Reshaping a Nanobody Interface on a DUF1798 Family Protein

The target is a DUF1798 family protein from Evansella, possibly one domain of it. The binder is a nanobody, a single antibody domain that recognizes its target mainly through three loops, CDR1, CDR2 and CDR3. Residues are numbered sequentially along each chain.

Target sequence: MNSSNERLKIITVKLQKMNKQALKNFEQYALNKTSADFQSEVKPFADEVNELANEWRSLATEFIYQAKPKYIQQTLIDNAHENMQIEAVTCFQGDTKRKRFMERNKSISFLLDGILSTLNEKQY
Starting nanobody: QVQLVESGGGLVQAGGSLRLSCAASGFTFRILRGAWYRQAPGKEREWVAAISGESGSTRYADSVKGRFTISRDNAKNTVYLQMNSLKPEDTAVYYCNVLALLPGLGVQDYWGQGTQVTVSA

Predicted complex (target, then binder):
């Protein structure tokens, strides 16, 4: 695995962890019907997601350009990038609708899993 | 730096109505949450209403439920507060708050400068 693909794998795993943390945040704030403080809770999490997602998008774009995987297109990369940033905020809002949150969370998870699977396939 | 521009405040008799507007101009962004806060003289700023940018779900403080309605127009990047059946205790400076997703910058928290609402007996 070249250094660019190794970095992509590392960041994708970090984003998987952030996606799981967002689900935990959602369950907490939905249960309590409360919202987190923006400056002390939302912004630190959202900024970390933004930083990782920006680097991830750049590396994933280059990866799919080179590897040309059958089922991963640029639009899926762009959608996941936006969805991760939306989720990073809405997971702290106690009035976020469960169905919409879960659809977004699962969509992110499926694409991140797909990137990792494709990376492992191309190594062989 | 972009500022939110609030309008629609003023003096009104008890039982009257006002519609506040909160608009951002100058660039395209995605509103993730719109909210209104108010601060009466000598009191802490308090939350009044919020609307989710994604679902349009609305929430209200107990003191305004049934009288106030928050809404948005995504095409105009504008959040509204319709205030009906106004009472003297609604007298305050009303502040708009918006969480917005900006391309390249991520999520940003914007506040308006406030607009005065005065309800006379």
């Amino acid at each position: 695995m070249n250094s660019s693909n190794e970095r992509l794998k590392i960041i994708t795993v970090k984003l998987q962890k952030m996606n799981k943390q967002a689900l935990k945040n959602f369950e907490q704030y939905a249960l309590n019907k409360t919202s987190a403080d923006f400056q002390s809770e939302v912004k630190p999490f959202a900024d970390e997601v933004n930083e990782l997602a920006n680097e991830w998008r750049s590396l994933a774009t280059e990866f799919i350009y080179q590897a040309k995987p059958k089922y991963i297109q640029q639009t899926l990369i762009d959608n996941a990038h936006e969805n991760m940033q939306i989720e990073a905020v809405t997971c702290f809002q106690g009035d976020t609708k469960r169905k919409r949150f879960m659809e977004r969370n699962k969509s992110i998870s499926f694409l991140l899993d797909g990137i990792l699977s494709t990376l492992n396939e191309k190594q062989y | 730096q972009v500022q939110l521009v609030e309008s629609g405040g003023g003096l009104v008799q008890a039982g009257g109505s006002l519609r506040l507007s909160c608009a951002a101009s100058g660039f395209t962004f995605r509103i993730l949450r719109g909210a209104w806060y108010r601060q009466a003289p000598g009191k802490e700023r308090e939350w009044v209403a919020a609307i989710s940018g994604e679902s349009g779900s609305t929430r209200y403080a107990d003191s305004v439920k049934g009288r106030f309605t928050i809404s948005r127009d995504n095409a105009k990047n504008t959040v509204y507060l319709q205030m009906n059946s106004l009472k003297p205790e609604d007298t305050a400076v009303y502040y708009c708050n918006v969480l917005a997703l900006l391309p390249g910058l991520g999520v940003q928290d914007y506040w308006g400068q406030g607009t005065q609402v005065t309800v006379s007996a």

The site combines helices and loops. Target F38 offers an aromatic surface, and I86 and V89 an aliphatic one. Around them lie charged residues: E82, D95, K97, R100 and R104. In the starting model, binder R30 formed a salt bridge with target E82, L32 lay against I86 and V89, and E54 paired with R100 and R104. From CDR3, L99, V107 and D109 met F38, while L101 met Q85. All structures here are models, and the outcomes are computed predictions about the interface, not measured affinities.

1. Probably, E54Q + S55T + V107I left the binder binding the target less tightly, so the start remained the running best. E54Q replaced the CDR2 acid facing target R100 and R104 with a neutral amide; S55T enlarged a residue that only grazed K97; V107I enlarged a CDR3 side chain resting on F38 and V89. The model settled on no reliable pose, so the new contacts are unknown. Losing the charge at 54 may have contributed, but the mutations were not separated.

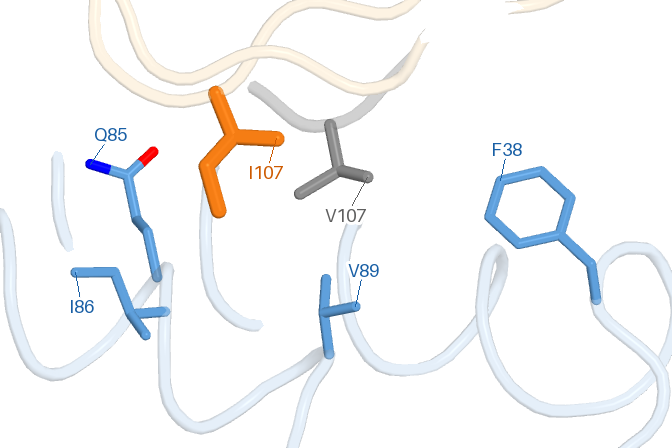
V107I in CDR3, with the old side chain in gray, the new one in orange and target residues F38, Q85, I86 and V89 in blue. Throughout, dashed lines are the polar contacts of just the one model drawn; the discussion ignores those that don't recur across predictions.

2. The binder bearing Q108G was predicted to outperform the running best, and it was carried forward. Q108, in CDR3, had made no steady contact with the target; G108 only grazed F38. Elsewhere, binder S52 gained a hydrogen bond to target D95. Removing an unengaged polar side chain perhaps cost little, but these contacts do not fully explain the gain.

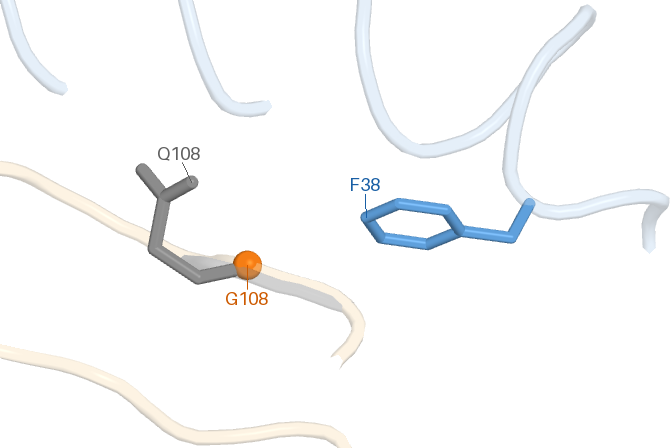
Q108G in CDR3, beside target residue F38.

3. Mutation L32I, set against the running best, was computed to be worse, and it was dropped. In CDR1, L32 had rested on target I86 and V89; I32 kept only V89. R59 gained a salt bridge with D95 and the G106 backbone a hydrogen bond to N50, but S52 lost its hydrogen bond to D95, and S55 and S57 lost their contacts with K97 and D95. The inference is that the altered side-chain shape filled the nonpolar patch less well.

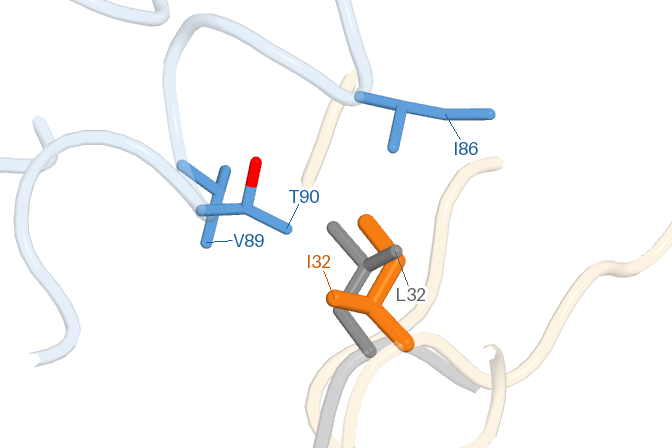
L32I in CDR1, near target residues I86, V89 and T90.

4. My guess is that S57D left binding about unchanged; the running best was kept. In CDR2, S57 had touched target D95, whereas D57 formed a salt bridge with K97. S52 lost its hydrogen bond to D95. A new attraction to lysine was plausibly offset by the lost contacts around D95.

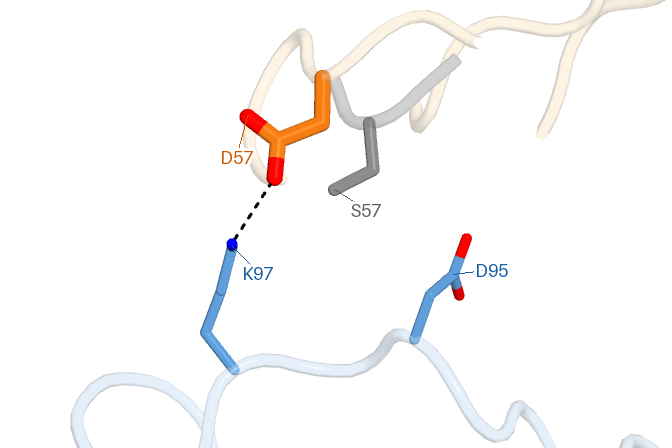
S57D in CDR2, between target residues D95 and K97.

5. Probably, L32V left the binder binding the target less tightly, and the running best stood. V32 is a smaller nonpolar side chain than L32. It still met target V89 but no longer reached I86, and S52 again lost its hydrogen bond to D95. As with isoleucine, the lost contact with I86 is a likely part of the cost.

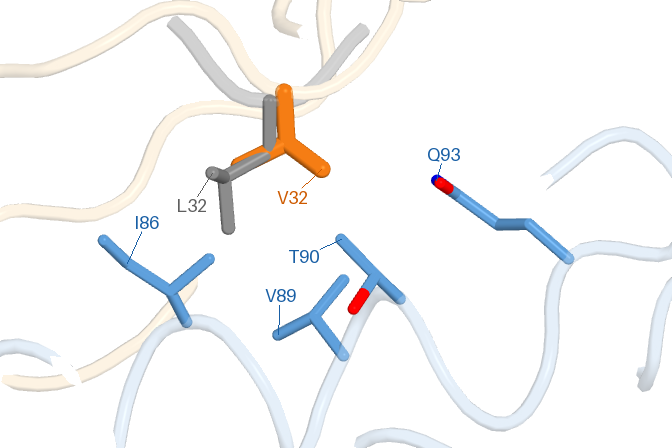
L32V in CDR1, near target residues I86, V89, T90 and Q93.

6. The binder bearing S57E was predicted to perform about like the running best, and it was not carried forward. E57 exchanged the serine's contact with target D95 for a salt bridge with K97, much as aspartate had. R59 gained a salt bridge with D95, while S52 lost its hydrogen bond there and S55 its contact with K97. Gains and losses in polar contacts appear to have balanced.

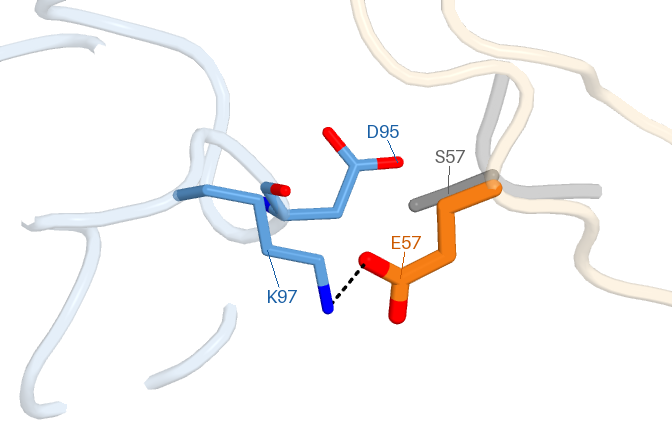
S57E in CDR2, near target residues D95 and K97.

7. Mutation S52N, set against the running best, was computed to be far better, and it became the new running best. S52, in CDR2, had made one hydrogen bond, to target D95. N52 made hydrogen bonds to Q93, D95 and T96 and also lay against D95. S55 gained a hydrogen bond to the backbone of D95, R59 a salt bridge with D95, and L101 a contact with I86. The larger, polar amide probably suited this polar loop better than the short hydroxyl side chain.

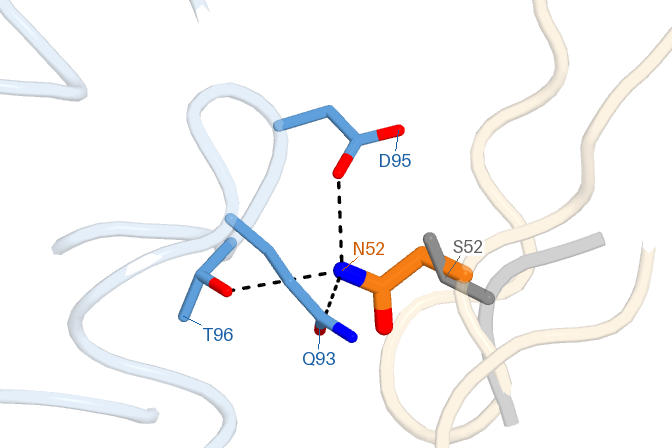
S52N in CDR2, facing target residues Q93, D95 and T96.

8. My guess is that D109E weakened binding; the running best was retained. In CDR3, E109 kept the aspartate's contact with target F38 and added a hydrogen bond to Q39. However, the backbone of G104 lost its hydrogen bonds to N54 and Q85. Those losses may have outweighed the longer acid's gain.

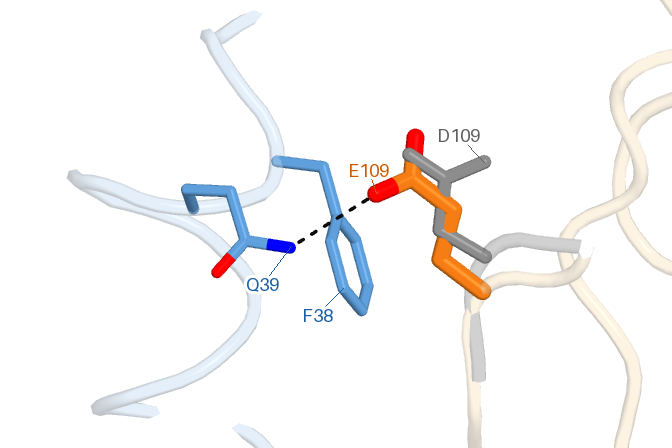
D109E in CDR3, near target residues F38 and Q39.

9. Probably, R30H + L32V + E54D + L105W left the binder binding the target far less tightly, and the set was discarded. R30's salt bridge with target E82 became a hydrogen bond from H30. V32 lost L32's contact with I86 and its backbone hydrogen bond to Q93. D54 still paired with R100 and R104, and W105, like L105, only grazed N50. N52 also lost its hydrogen bond to Q93. The smaller side chain at 32 is a plausible contributor, since L32V alone had also ranked worse, but the other shares are unresolved.

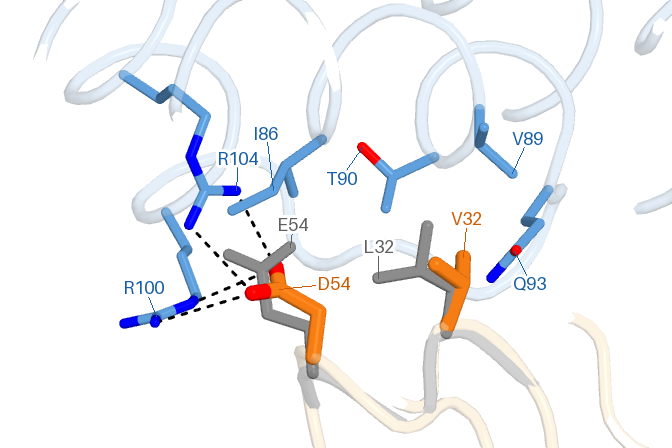
E54D and L32V, near target residues I86, V89, T90, Q93, R100 and R104.

10. The binder bearing T28G + S57V + L101V + L105R was predicted to outperform the running best, and all four mutations were carried forward. Residue 28 made no steady contact before or after. V57 kept the contact with target D95; V101 kept Q85 but lost I86; R105 grazed Q85 as well as N50. L32 gained T90, L99 gained V89 and V107 gained A46, while N52 lost its hydrogen bond to T96. The added nonpolar contacts may have helped, but no single mutation can be credited.

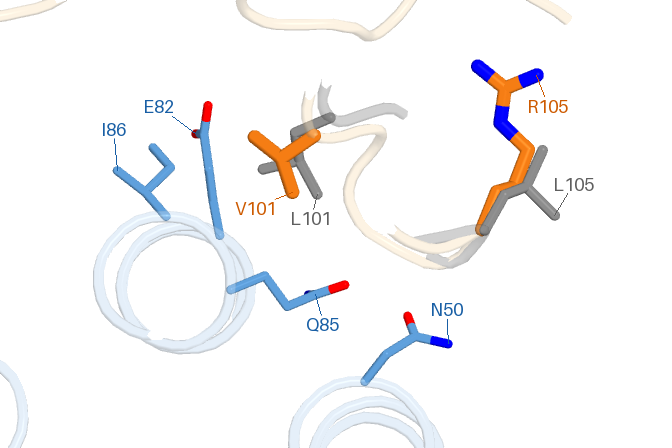
L101V and L105R in CDR3, near target residues N50, E82, Q85 and I86.

11. Mutations V57Y + G104R + V107R + G108A, set against the running best, were computed to be far worse, and they were rejected. Before the change, V57 met target D95, the G104 backbone bonded to N54 and Q85, V107 rested on F38, A46 and V89, and G108 grazed F38. No trustworthy pose emerged for the candidate, so its contacts cannot be compared. Placing a charged arginine at the largely nonpolar site of V107 is one likely problem among several.

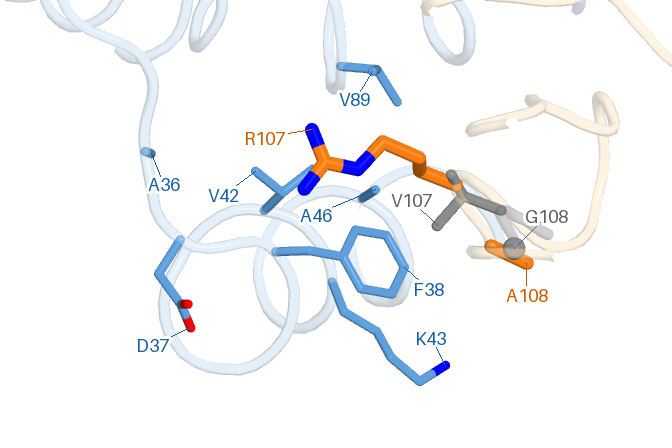
V107R and G108A laid onto the earlier design's pose, near target residues A36, D37, F38, V42, K43, A46 and V89.

12. My guess is that R30I + V107A + D109E strengthened binding, and the trio became the new running best. I30 gave up R30's salt bridge with target E82 but still lay against E82 and I86, without a positive charge near R100 and R104. A107 kept F38 while losing A46 and V89. E109 kept F38 and added a hydrogen bond to Q39. The G106 backbone gained a hydrogen bond to N50, and L99 lost V89. Relief of charge repulsion at 30 may have helped, though the three effects cannot be separated; D109E alone had ranked worse in an earlier background.

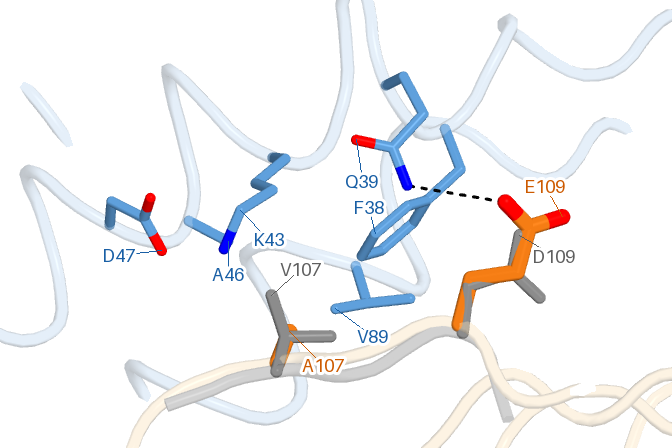
V107A and D109E in CDR3, near target residues F38, Q39, K43, A46, D47 and V89.

13. Probably, V101L + L102M + E109W left the binder binding the target less tightly, and the running best stayed. L101 regained target I86 alongside Q85, and M102 still only grazed Q85. W109 kept F38 but lost E109's hydrogen bond to Q39. R33 gained contact with Q93 and a salt bridge with D95, yet L32 lost I86, T90 and its backbone hydrogen bond to Q93. The disturbance around L32 may explain much of the decline, but its cause was not isolated.

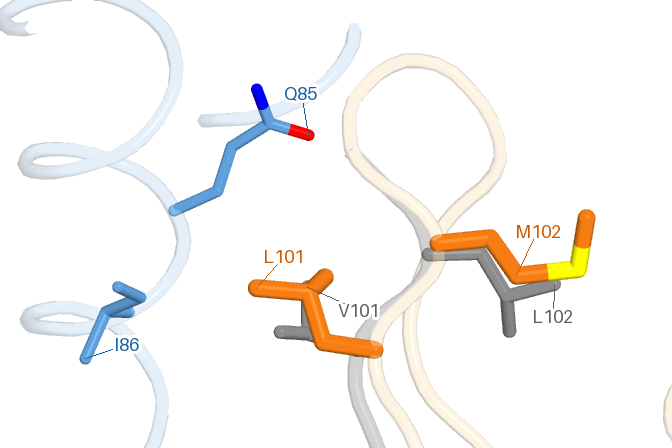
V101L and L102M in CDR3, near target residues Q85 and I86.

14. The binder bearing L32T + N52Q + E54D was predicted to underperform the running best, and it was set aside. T32 kept target V89 and T90 but lost I86 and the backbone hydrogen bond to Q93. Q52 exchanged a hydrogen bond to D95 for one to T96, keeping Q93. D54 still paired with R100 and R104. V101 gained V89 and the R105 backbone a hydrogen bond to N50, while E109 lost Q39. Threonine's smaller, more polar side chain probably suited the aliphatic patch less well than leucine, although the mutations came together.

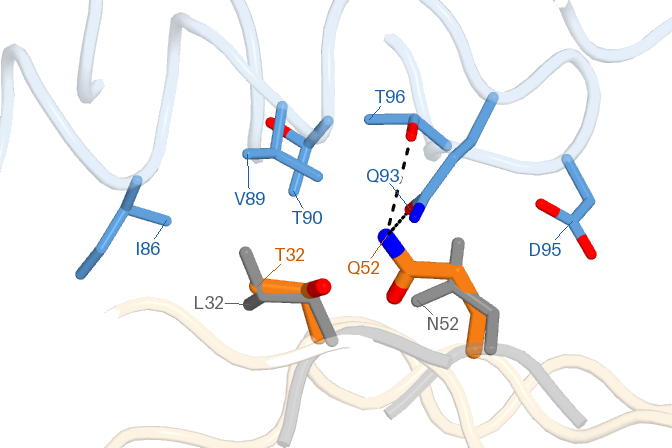
L32T and N52Q, near target residues I86, V89, T90, Q93, D95 and T96.

15. Mutation N52P, set against the running best, was computed to be worse, and it was not kept. P52 lost N52's hydrogen bonds to target Q93 and D95 and only grazed D95. S55 lost its hydrogen bond to the D95 backbone and its contact with K97, and V57 lost D95. Proline has no polar side-chain group to replace the asparagine amide, which probably accounts for part of the loss.

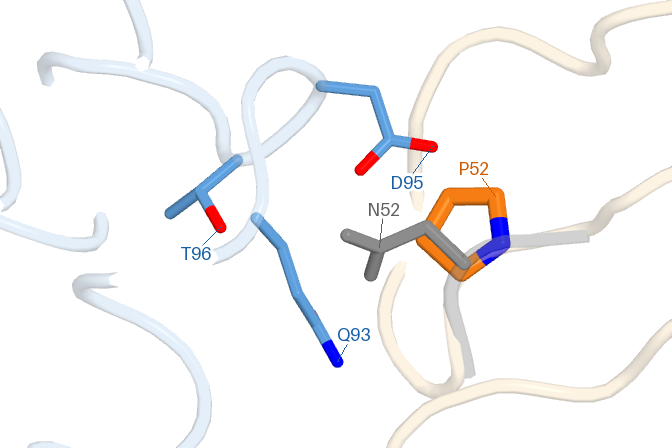
N52P in CDR2, near target residues Q93, D95 and T96.

16. My guess is that E54P + L99A + G104K + G108R weakened binding greatly, and the running best was unchanged. P54 lost both salt bridges, to target R100 and R104, and touched T90 instead. A99 kept F38. K104 only grazed N50 and N54, without G104's backbone hydrogen bonds to N54 and Q85. R108 paired with D47 but sat near the like-charged K43. Around D95, several CDR2 contacts were lost or rearranged. Loss of the acid at 54 is a likely contributor, not a proven sole cause.

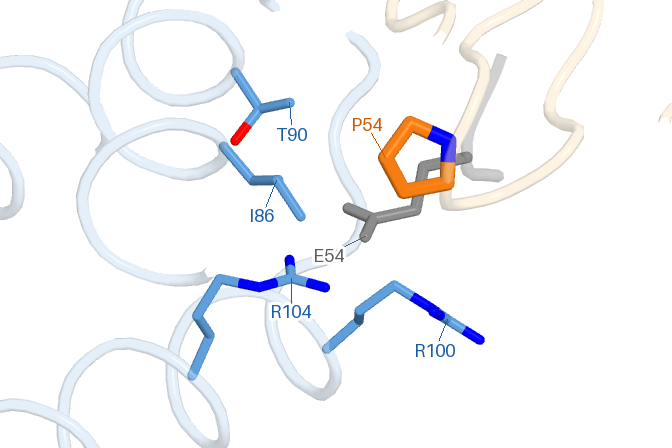
E54P in CDR2, near target residues I86, T90, R100 and R104.

The overall best was the candidate formed by R30I + V107A + D109E on the designs before it, and it was predicted to be far better than the start.

Final nanobody: QVQLVESGGGLVQAGGSLRLSCAASGFGFIILRGAWYRQAPGKEREWVAAINGESGVTRYADSVKGRFTISRDNAKNTVYLQMNSLKPEDTAVYYCNVLAVLPGRGAGEYWGQGTQVTVSA

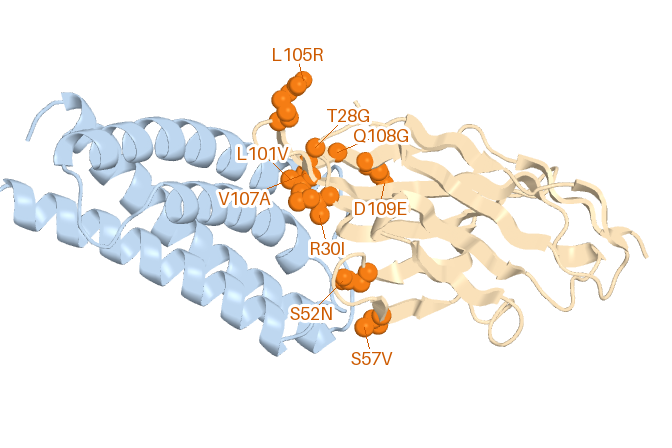
The whole final complex, with the target in pale blue, the binder in pale orange and the side chains that differ from the start as orange spheres.

The predictions favor a binder that matches each part of this target separately. Leucine at 32 is the best-supported nonpolar choice: isoleucine and valine each ranked worse alone, and every replacement lost target I86. At 52, asparagine suits the polar loop around Q93 and D95; serine was weaker and proline worse, while glutamine failed only in company. An acid at 54 answers R100 and R104. Glutamate is the safer choice there, though its replacements were never tested alone.

Position 57 tolerated serine, aspartate and glutamate about equally, and valine belonged to a winning group. In CDR3, L99, A107 and E109 meet F38. Alanine at 107 and glutamate at 109 rest on combined evidence, and glutamate's value seemed to depend on background. Glycine at 104 supports backbone hydrogen bonds, and glycine at 108 improved on glutamine by itself. The changes to avoid are loss of the acid at 54, proline at 52 and, more tentatively, bulky charged side chains at 104, 107 and 108.